# Binder contacts on the helix and loop surface of an AlpA family regulator

The surface covered by this 90-residue minibinder belongs to an AlpA family transcriptional regulator from Novosphingobium. It combines an alanine-rich helical face, a loop presenting histidine and phenylalanine, and an outlying lysine. Nothing was tested at the bench: both the structures and the effects on binding were computed.

Target sequence, possibly one domain of the protein: METIDKPWAGLPATGPLLRPKAAAEYLGCSVSAYYASAARGELPAFIKMGRGHFGSVAVPRPWLDAVIAARVNGGAI

Starting binder: SYDKEFEMFYERLQKAKSKKEIMEVFEEMSRFFIRELAKLEKGRKYLKEVRKVYRLVKEVIKKRDFESAQKAAQTFLGYLYDVFDEVEKQ

Backbone model:
């Protein structure tokens, strides 16, 4: 279900920002696992914090909170 | 530094017009960066995990639509950048 797959969709990119290591730690997974899940669309892709396509990237903590909430509330069959 | 290569592959992924093109760029960038990572003494400890993520992303590219495939390949390129940044800090 598309809406369940992306509970962060429509949320503003605001609030505390977590760098890749911190984001993975927040979810209790490795950085590699985070990137794999993001590639599958199961976690938010990191957003750029500056100019250019690489360098500093982060994810808004509220986006991760939306994922956690969806998992807790939607942990049904 | 591999900044020029990262930017070149990013631009090629951005300009790709089909899943075939996405897969071609993905395979080329993966071969290049995995080979370069293997040359670095401090990079070799990351190879097992990098290859695991490579296989997972490859399956996404194969099985999903163009937009999802493009995003997955771009996500993997970002992952590779983070790995190389980590190696250089050591």
């Amino acid at each position: 279900m598309e809406t369940i797959d992306k509970p962060w969709a429509g949320l503003p990119a605001t609030g505390p920002l977590l760098r890749p290591k911190a984001a993975a730690e927040y979810l209790g997974c490795s950085v590699s696992a985070y990137y794999a899940s993001a590639a599958r669309g199961e976690l938010p892709a990191f957003i750029k914090m500056g100019r250019g396509h690489f360098g500093s990237v982060a994810v808004p903590r509220p986006w991760l909170d939306a994922v956690i909430a969806a998992r807790v509330n939607g942990g049904a069959i | 530094s591999y900044d020029k290569e990262f930017e070149m592959f990013y631009e090629r992924l951005q300009k790709a017009k089909s899943k075939k093109e996405i897969m071609e760029v993905f395979e080329e960038m993966s071969r290049f960066f995995i080979r370069e990572l293997a040359k670095l003494e401090k990079g070799r400890k990351y190879l097992k995990e990098v290859r695991k993520v490579y296989r997972l992303v490859k399956e996404v590219i194969k099985k999903r639509d163009f937009e999802s495939a493009q995003k997955a390949a771009q996500t993997f390129l970002g992952y590779l950048y983070d790995v190389f940044d980590e190696v250089e800090k050591q």

Binder helices 3 and 4 lay against the target's helical face, from S32 to R40, while helix 1 and part of helix 4 met the target loop at H53, F54 and G55. Each variant was compared with the reference, the best design up to that point.

## The loop contact and the helical face

The first variant was E49->I/Y81->D. Binder E49, in helix 3, grazed target S32, while Y81, in helix 4, rested on target F54 and G55. The modelled interaction got much weaker, and no reliable binding arrangement emerged. Putting a carboxylate against a phenylalanine ring is a plausible cause, although the two replacements were not separated.

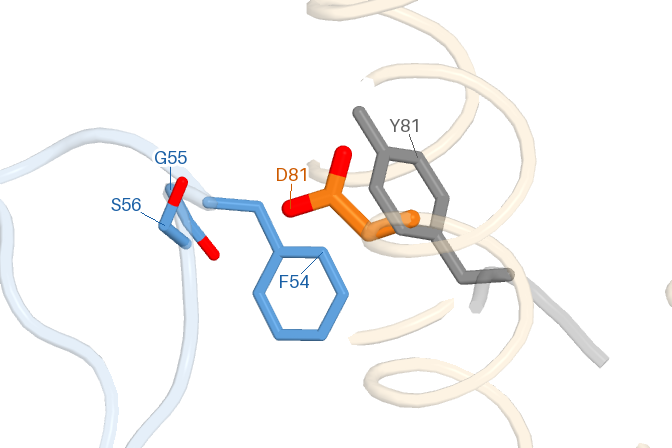
Y81->D near target F54, G55 and S56, with the old side chain gray, the new one orange and target residues blue. The close-ups each come from a single predicted structure, whose polar contacts are dashed; some don't hold up in repeat predictions, and the text doesn't count them.

L56->A shortened a helix 3 side chain that made only glancing contact with target A36 and R40. This was predicted to be beneficial, and the variant became the reference. Alanine kept the same light contacts, while binder R64 lost its packing on R40 and its hydrogen bond to that residue's backbone. The contacts do not explain the gain.

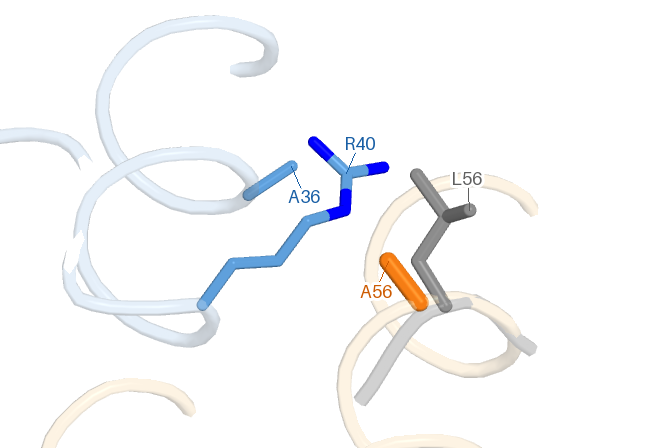
L56->A beside target A36 and R40.

Binder Y79, in helix 4, hydrogen-bonded to target S32 and lay against both S32 and Y35. Its replacement, Y79->D, came out far behind in the prediction. The binder could no longer be placed with confidence, probably because a short, charged side chain cannot cover the surface that the ring did.

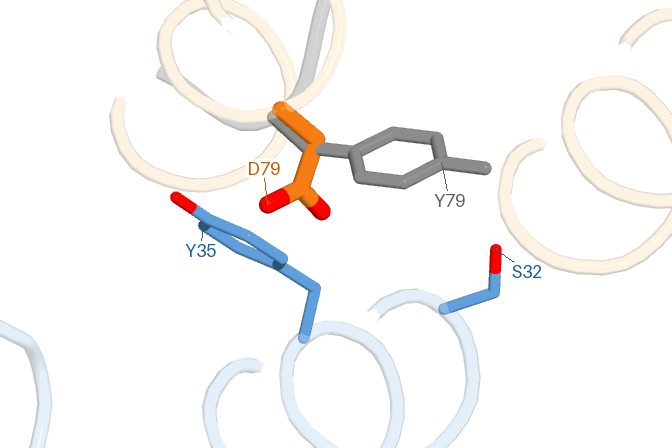
Y79->D near target S32 and Y35, with the variant laid onto the earlier design's pose.

## Around target H53 and F54

D3->E/E11->N changed two helix 1 residues: D3 had no persistent contact with the target, and E11 only brushed target H53. The calculation favored the pair, and both were carried forward. E3 and N11 were as peripheral as their predecessors, but binder R64 regained its hydrogen bond to the target R40 backbone. That distant change may have helped, though neither replacement can be credited alone.

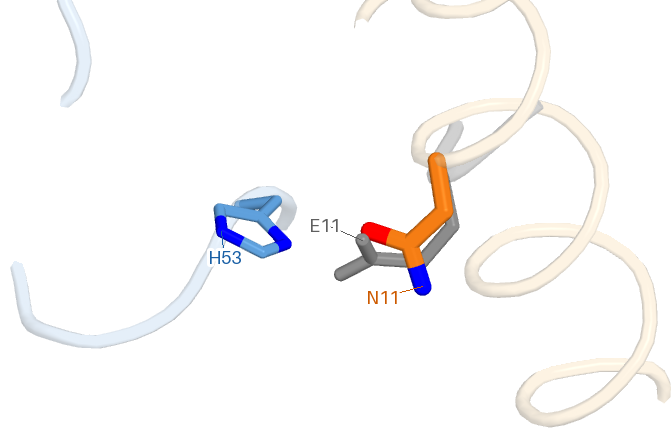
E11->N beside target H53.

Y10->W enlarged the helix 1 ring that sat against target H53 and F54. The variant was inferior by the score and was set aside. Tryptophan kept both contacts and added a hydrogen bond to H53, and binder Y81 picked up target G55. The contacts alone do not account for this result.

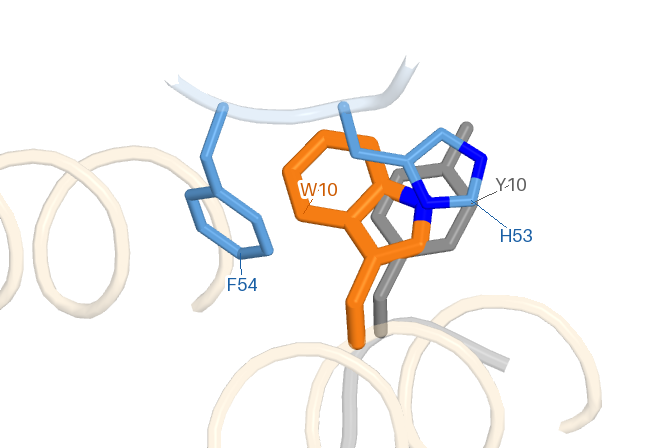
Y10->W against target H53 and F54.

Y81->I exchanged the ring resting on target F54 for a branched aliphatic group. The replacement was predicted to be deleterious. Isoleucine still met F54, but binder L77 no longer did, and target H53 lost both its hydrogen bond with E7 and its packing with Y10. The tyrosine may therefore help seat the whole loop against the binder.

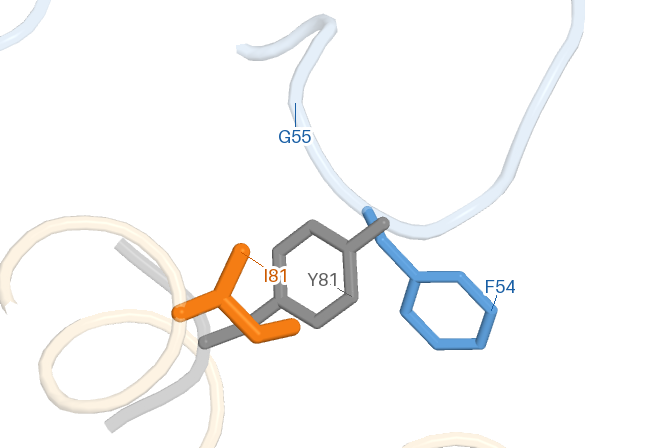
Y81->I near target F54 and G55.

## Helix 4 along the target's helical face

Y79->I placed a purely hydrophobic residue where tyrosine had bonded to target S32 and covered Y35. It was strongly disfavored by the calculation, which found no dependable pose. As with aspartate, the likely shortfall was the loss of a long, flat side chain with a polar tip.

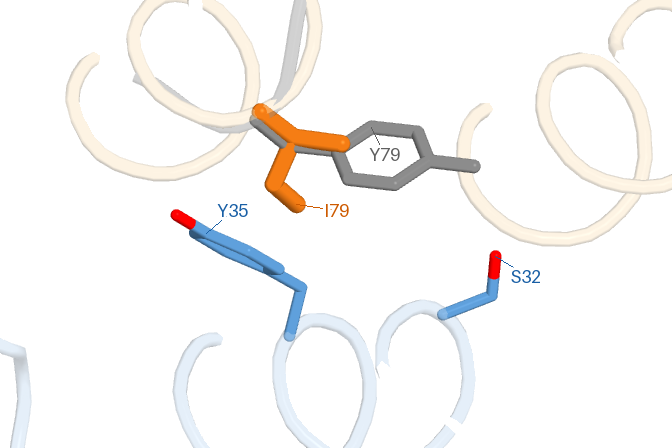
Y79->I near target S32 and Y35, with the variant superimposed on the earlier design's pose.

R64->Q/T75->S altered the binder loop arginine bonded to the target R40 backbone and the helix 4 threonine lying on target A38 and A39. The prediction put this variant far behind. Q64 made no lasting contact, and S75 merely skimmed target Y35. Binder A72 also came away from A39, and E7 from F54. Both shorter side chains seem to have lost their reach, so the cost cannot be assigned to either.

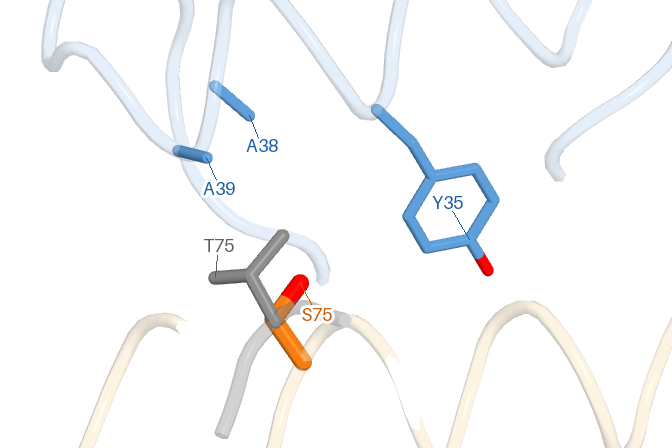
T75->S near target Y35, A38 and A39.

A72->L added bulk where a helix 4 alanine sat directly on target A39. The modelled interaction weakened sharply, leaving no credible arrangement of the complex. The helices probably approach too closely here to admit leucine.

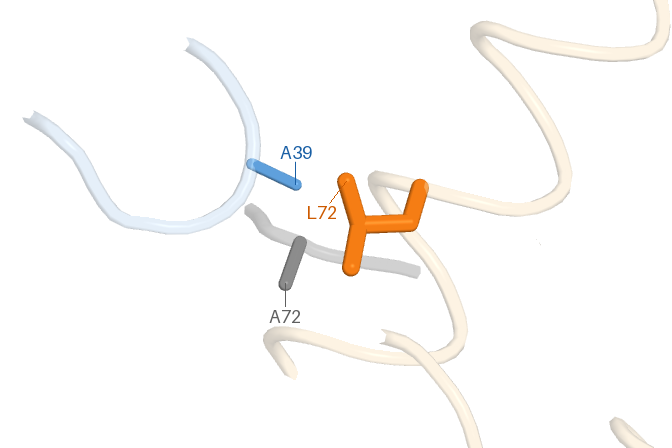
A72->L opposite target A39.

T75->I swapped the threonine on target A38 and A39 for a slightly larger, nonpolar residue. The variant came out ahead in the prediction and became the reference. Isoleucine held both alanines and also reached target A45. It keeps threonine's branching while trading the hydroxyl for hydrocarbon, which likely suits a patch made of methyl groups.

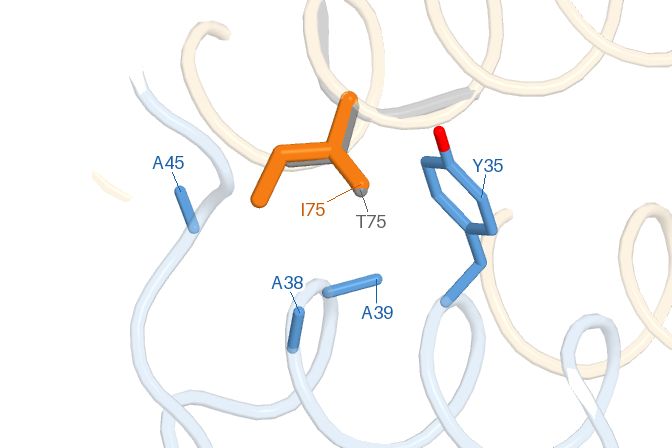
T75->I among target Y35, A38, A39 and A45.

Y79->R offered a long hydrogen-bond donor in place of the tyrosine on target S32 and Y35. By the score it was far inferior. Arginine still bonded to S32 and lay against target V31 and Y35. Binder E49, V53 and A56 gained contacts with S32, Y35 and A36, respectively, but the salt bridge from binder E86 to target K21 disappeared. This suggests that the binder shifted, and that the hydrogen bond cannot substitute for the ring's shape.

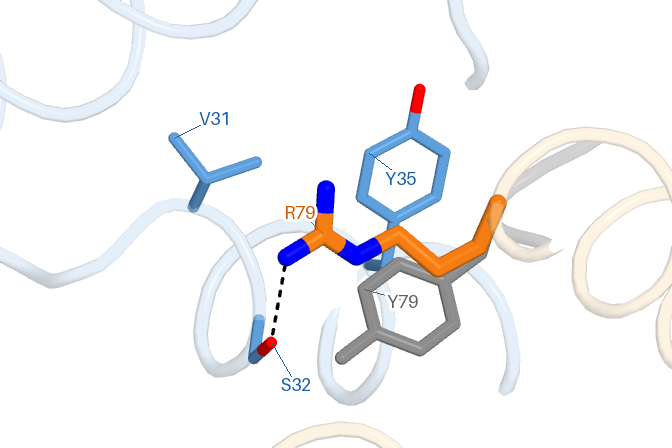
Y79->R near target V31, S32 and Y35.

## The two flanks, at target F54 and R40

In E7->A/A56->N, the outgoing helix 1 glutamate had hydrogen-bonded to target H53 and leaned on F54, while the alanine had scarcely reached target A36 and R40. The modelled interaction got weaker. N56 settled against A36 and bonded to R40, but A7 lost the H53 bond and hardly met F54. The loss at the loop may have outweighed the new contacts, or position 56 may prefer a small residue.

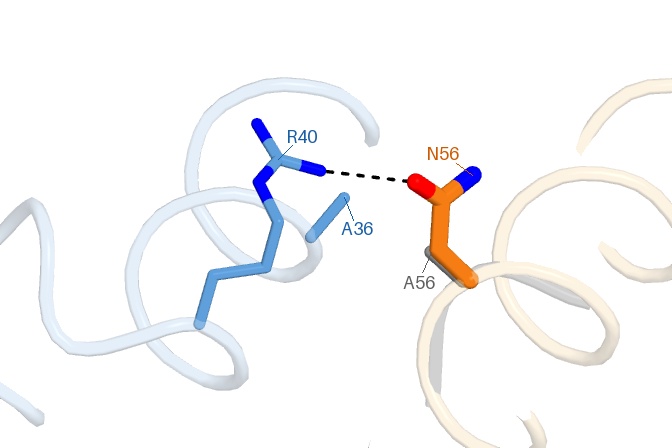
A56->N beside target A36 and R40.

E7->K/Y81->R put positive charges in place of that same glutamate and the tyrosine on target F54. The calculation disfavored the combination. K7 only grazed F54 and made no bond to H53, while R81 stayed on F54. Binder Y10 lost H53, and D82 gained packing on target Y35. Y10 had also lost H53 with isoleucine at 81, which fits a supporting role for the tyrosine, though E7->K could share the blame.

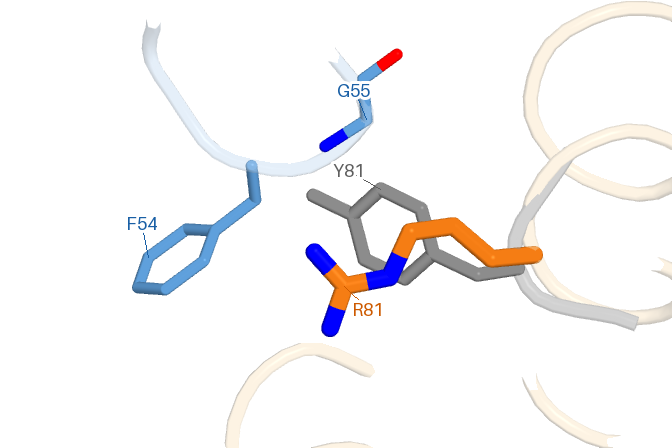
Y81->R near target F54 and G55.

## The alanine patch and the aromatic contacts

I75->F introduced a ring where isoleucine covered target A38, A39 and A45. It was predicted to be strongly deleterious. Phenylalanine touched all three as well as target Y35, and helix 3 gained the contacts seen with Y79->R, but binder A72 lost A39. The ring probably overfilled the site and tilted the binder.

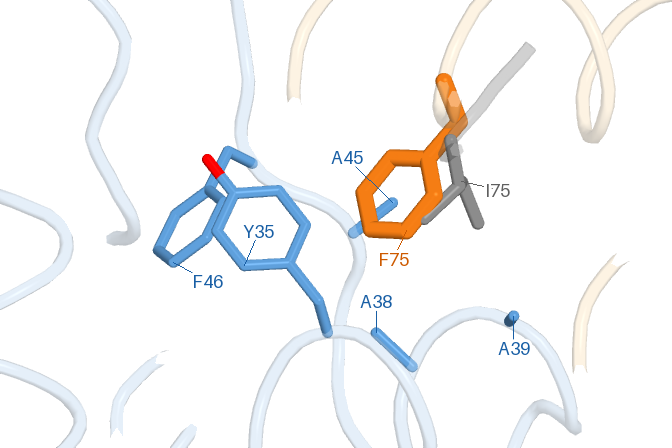
I75->F among target Y35, A38, A39, A45 and F46.

Y10->A removed the binder ring beside target H53 and F54. The variant fell behind the reference in the prediction. Alanine still contacted both residues, presumably over less area, and binder D82 gained packing on target Y35. With tryptophan also disfavored, tyrosine appeared to be the best fit of the three sizes.

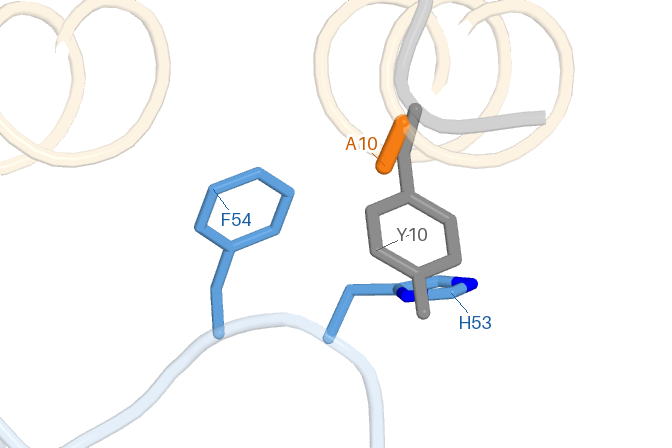
Y10->A against target H53 and F54.

A72->M tried a flexible, unbranched chain at the close contact with target A39. The modelled interaction became far weaker, and the binder's placement was uncertain. Taken with leucine, this suggests too little room even for a side chain that can bend.

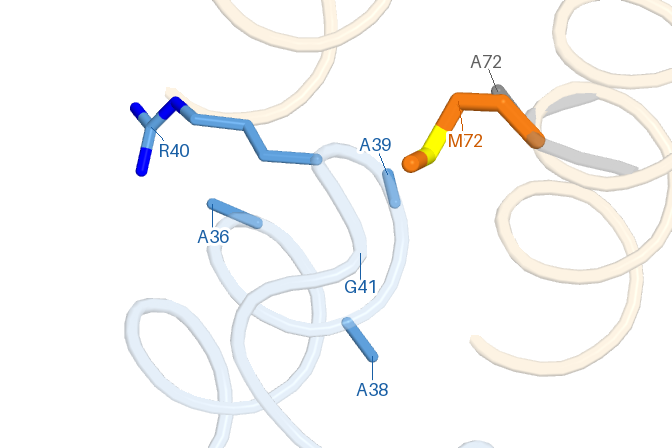
A72->M near target A36, A38, A39, R40 and G41, with the variant overlaid on the earlier design's pose.

D82->Y replaced a helix 4 aspartate that hydrogen-bonded to target Y35. The change was predicted to be about neutral and was not kept. Tyrosine spread over target P20, K21, V31 and Y35, so the added packing may simply have offset the lost bond.

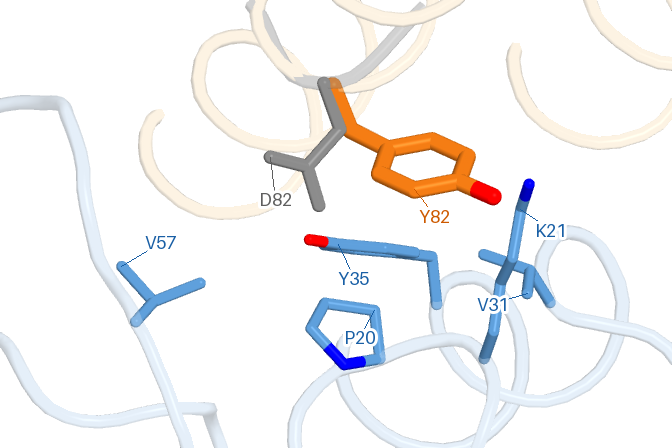
D82->Y near target P20, K21, V31, Y35 and V57.

## What the predictions favor on this surface

The best design carried D3->E/E11->N/L56->A/T75->I. It was far superior to the starting binder by the score, and its interface was modelled with confidence.

Final binder: SYEKEFEMFYNRLQKAKSKKEIMEVFEEMSRFFIRELAKLEKGRKYLKEVRKVYRAVKEVIKKRDFESAQKAAQIFLGYLYDVFDEVEKQ

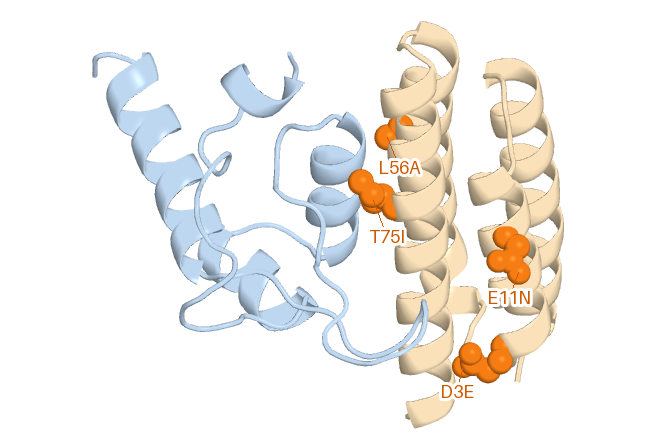
The final complex, with the target pale blue, the binder pale orange and side chains that differ from the start shown as orange spheres.

On the target's helical face, the predictions favor a close fit: alanine at binder position 72 opposite A39, a medium-sized hydrophobe such as isoleucine at 75 on A38, A39 and A45, and tyrosine at 79 across S32 and Y35. Alanine was preferred to leucine at 56, and position 82 tolerated either aspartate or tyrosine.

At the target loop, they favor tyrosines at binder positions 10 and 81, with F6 and L77 also resting on F54. The best design kept polar links from E7 to target H53, R64 to the R40 backbone and E86 to K21. None was tested alone, but every variant that replaced E7 or R64 scored lower.

The calculations argue most strongly against bulk at 72, phenylalanine at 75 and removal of the ring at 79. Extra contacts were a poor guide, since several variants gained them and still came out behind in the prediction.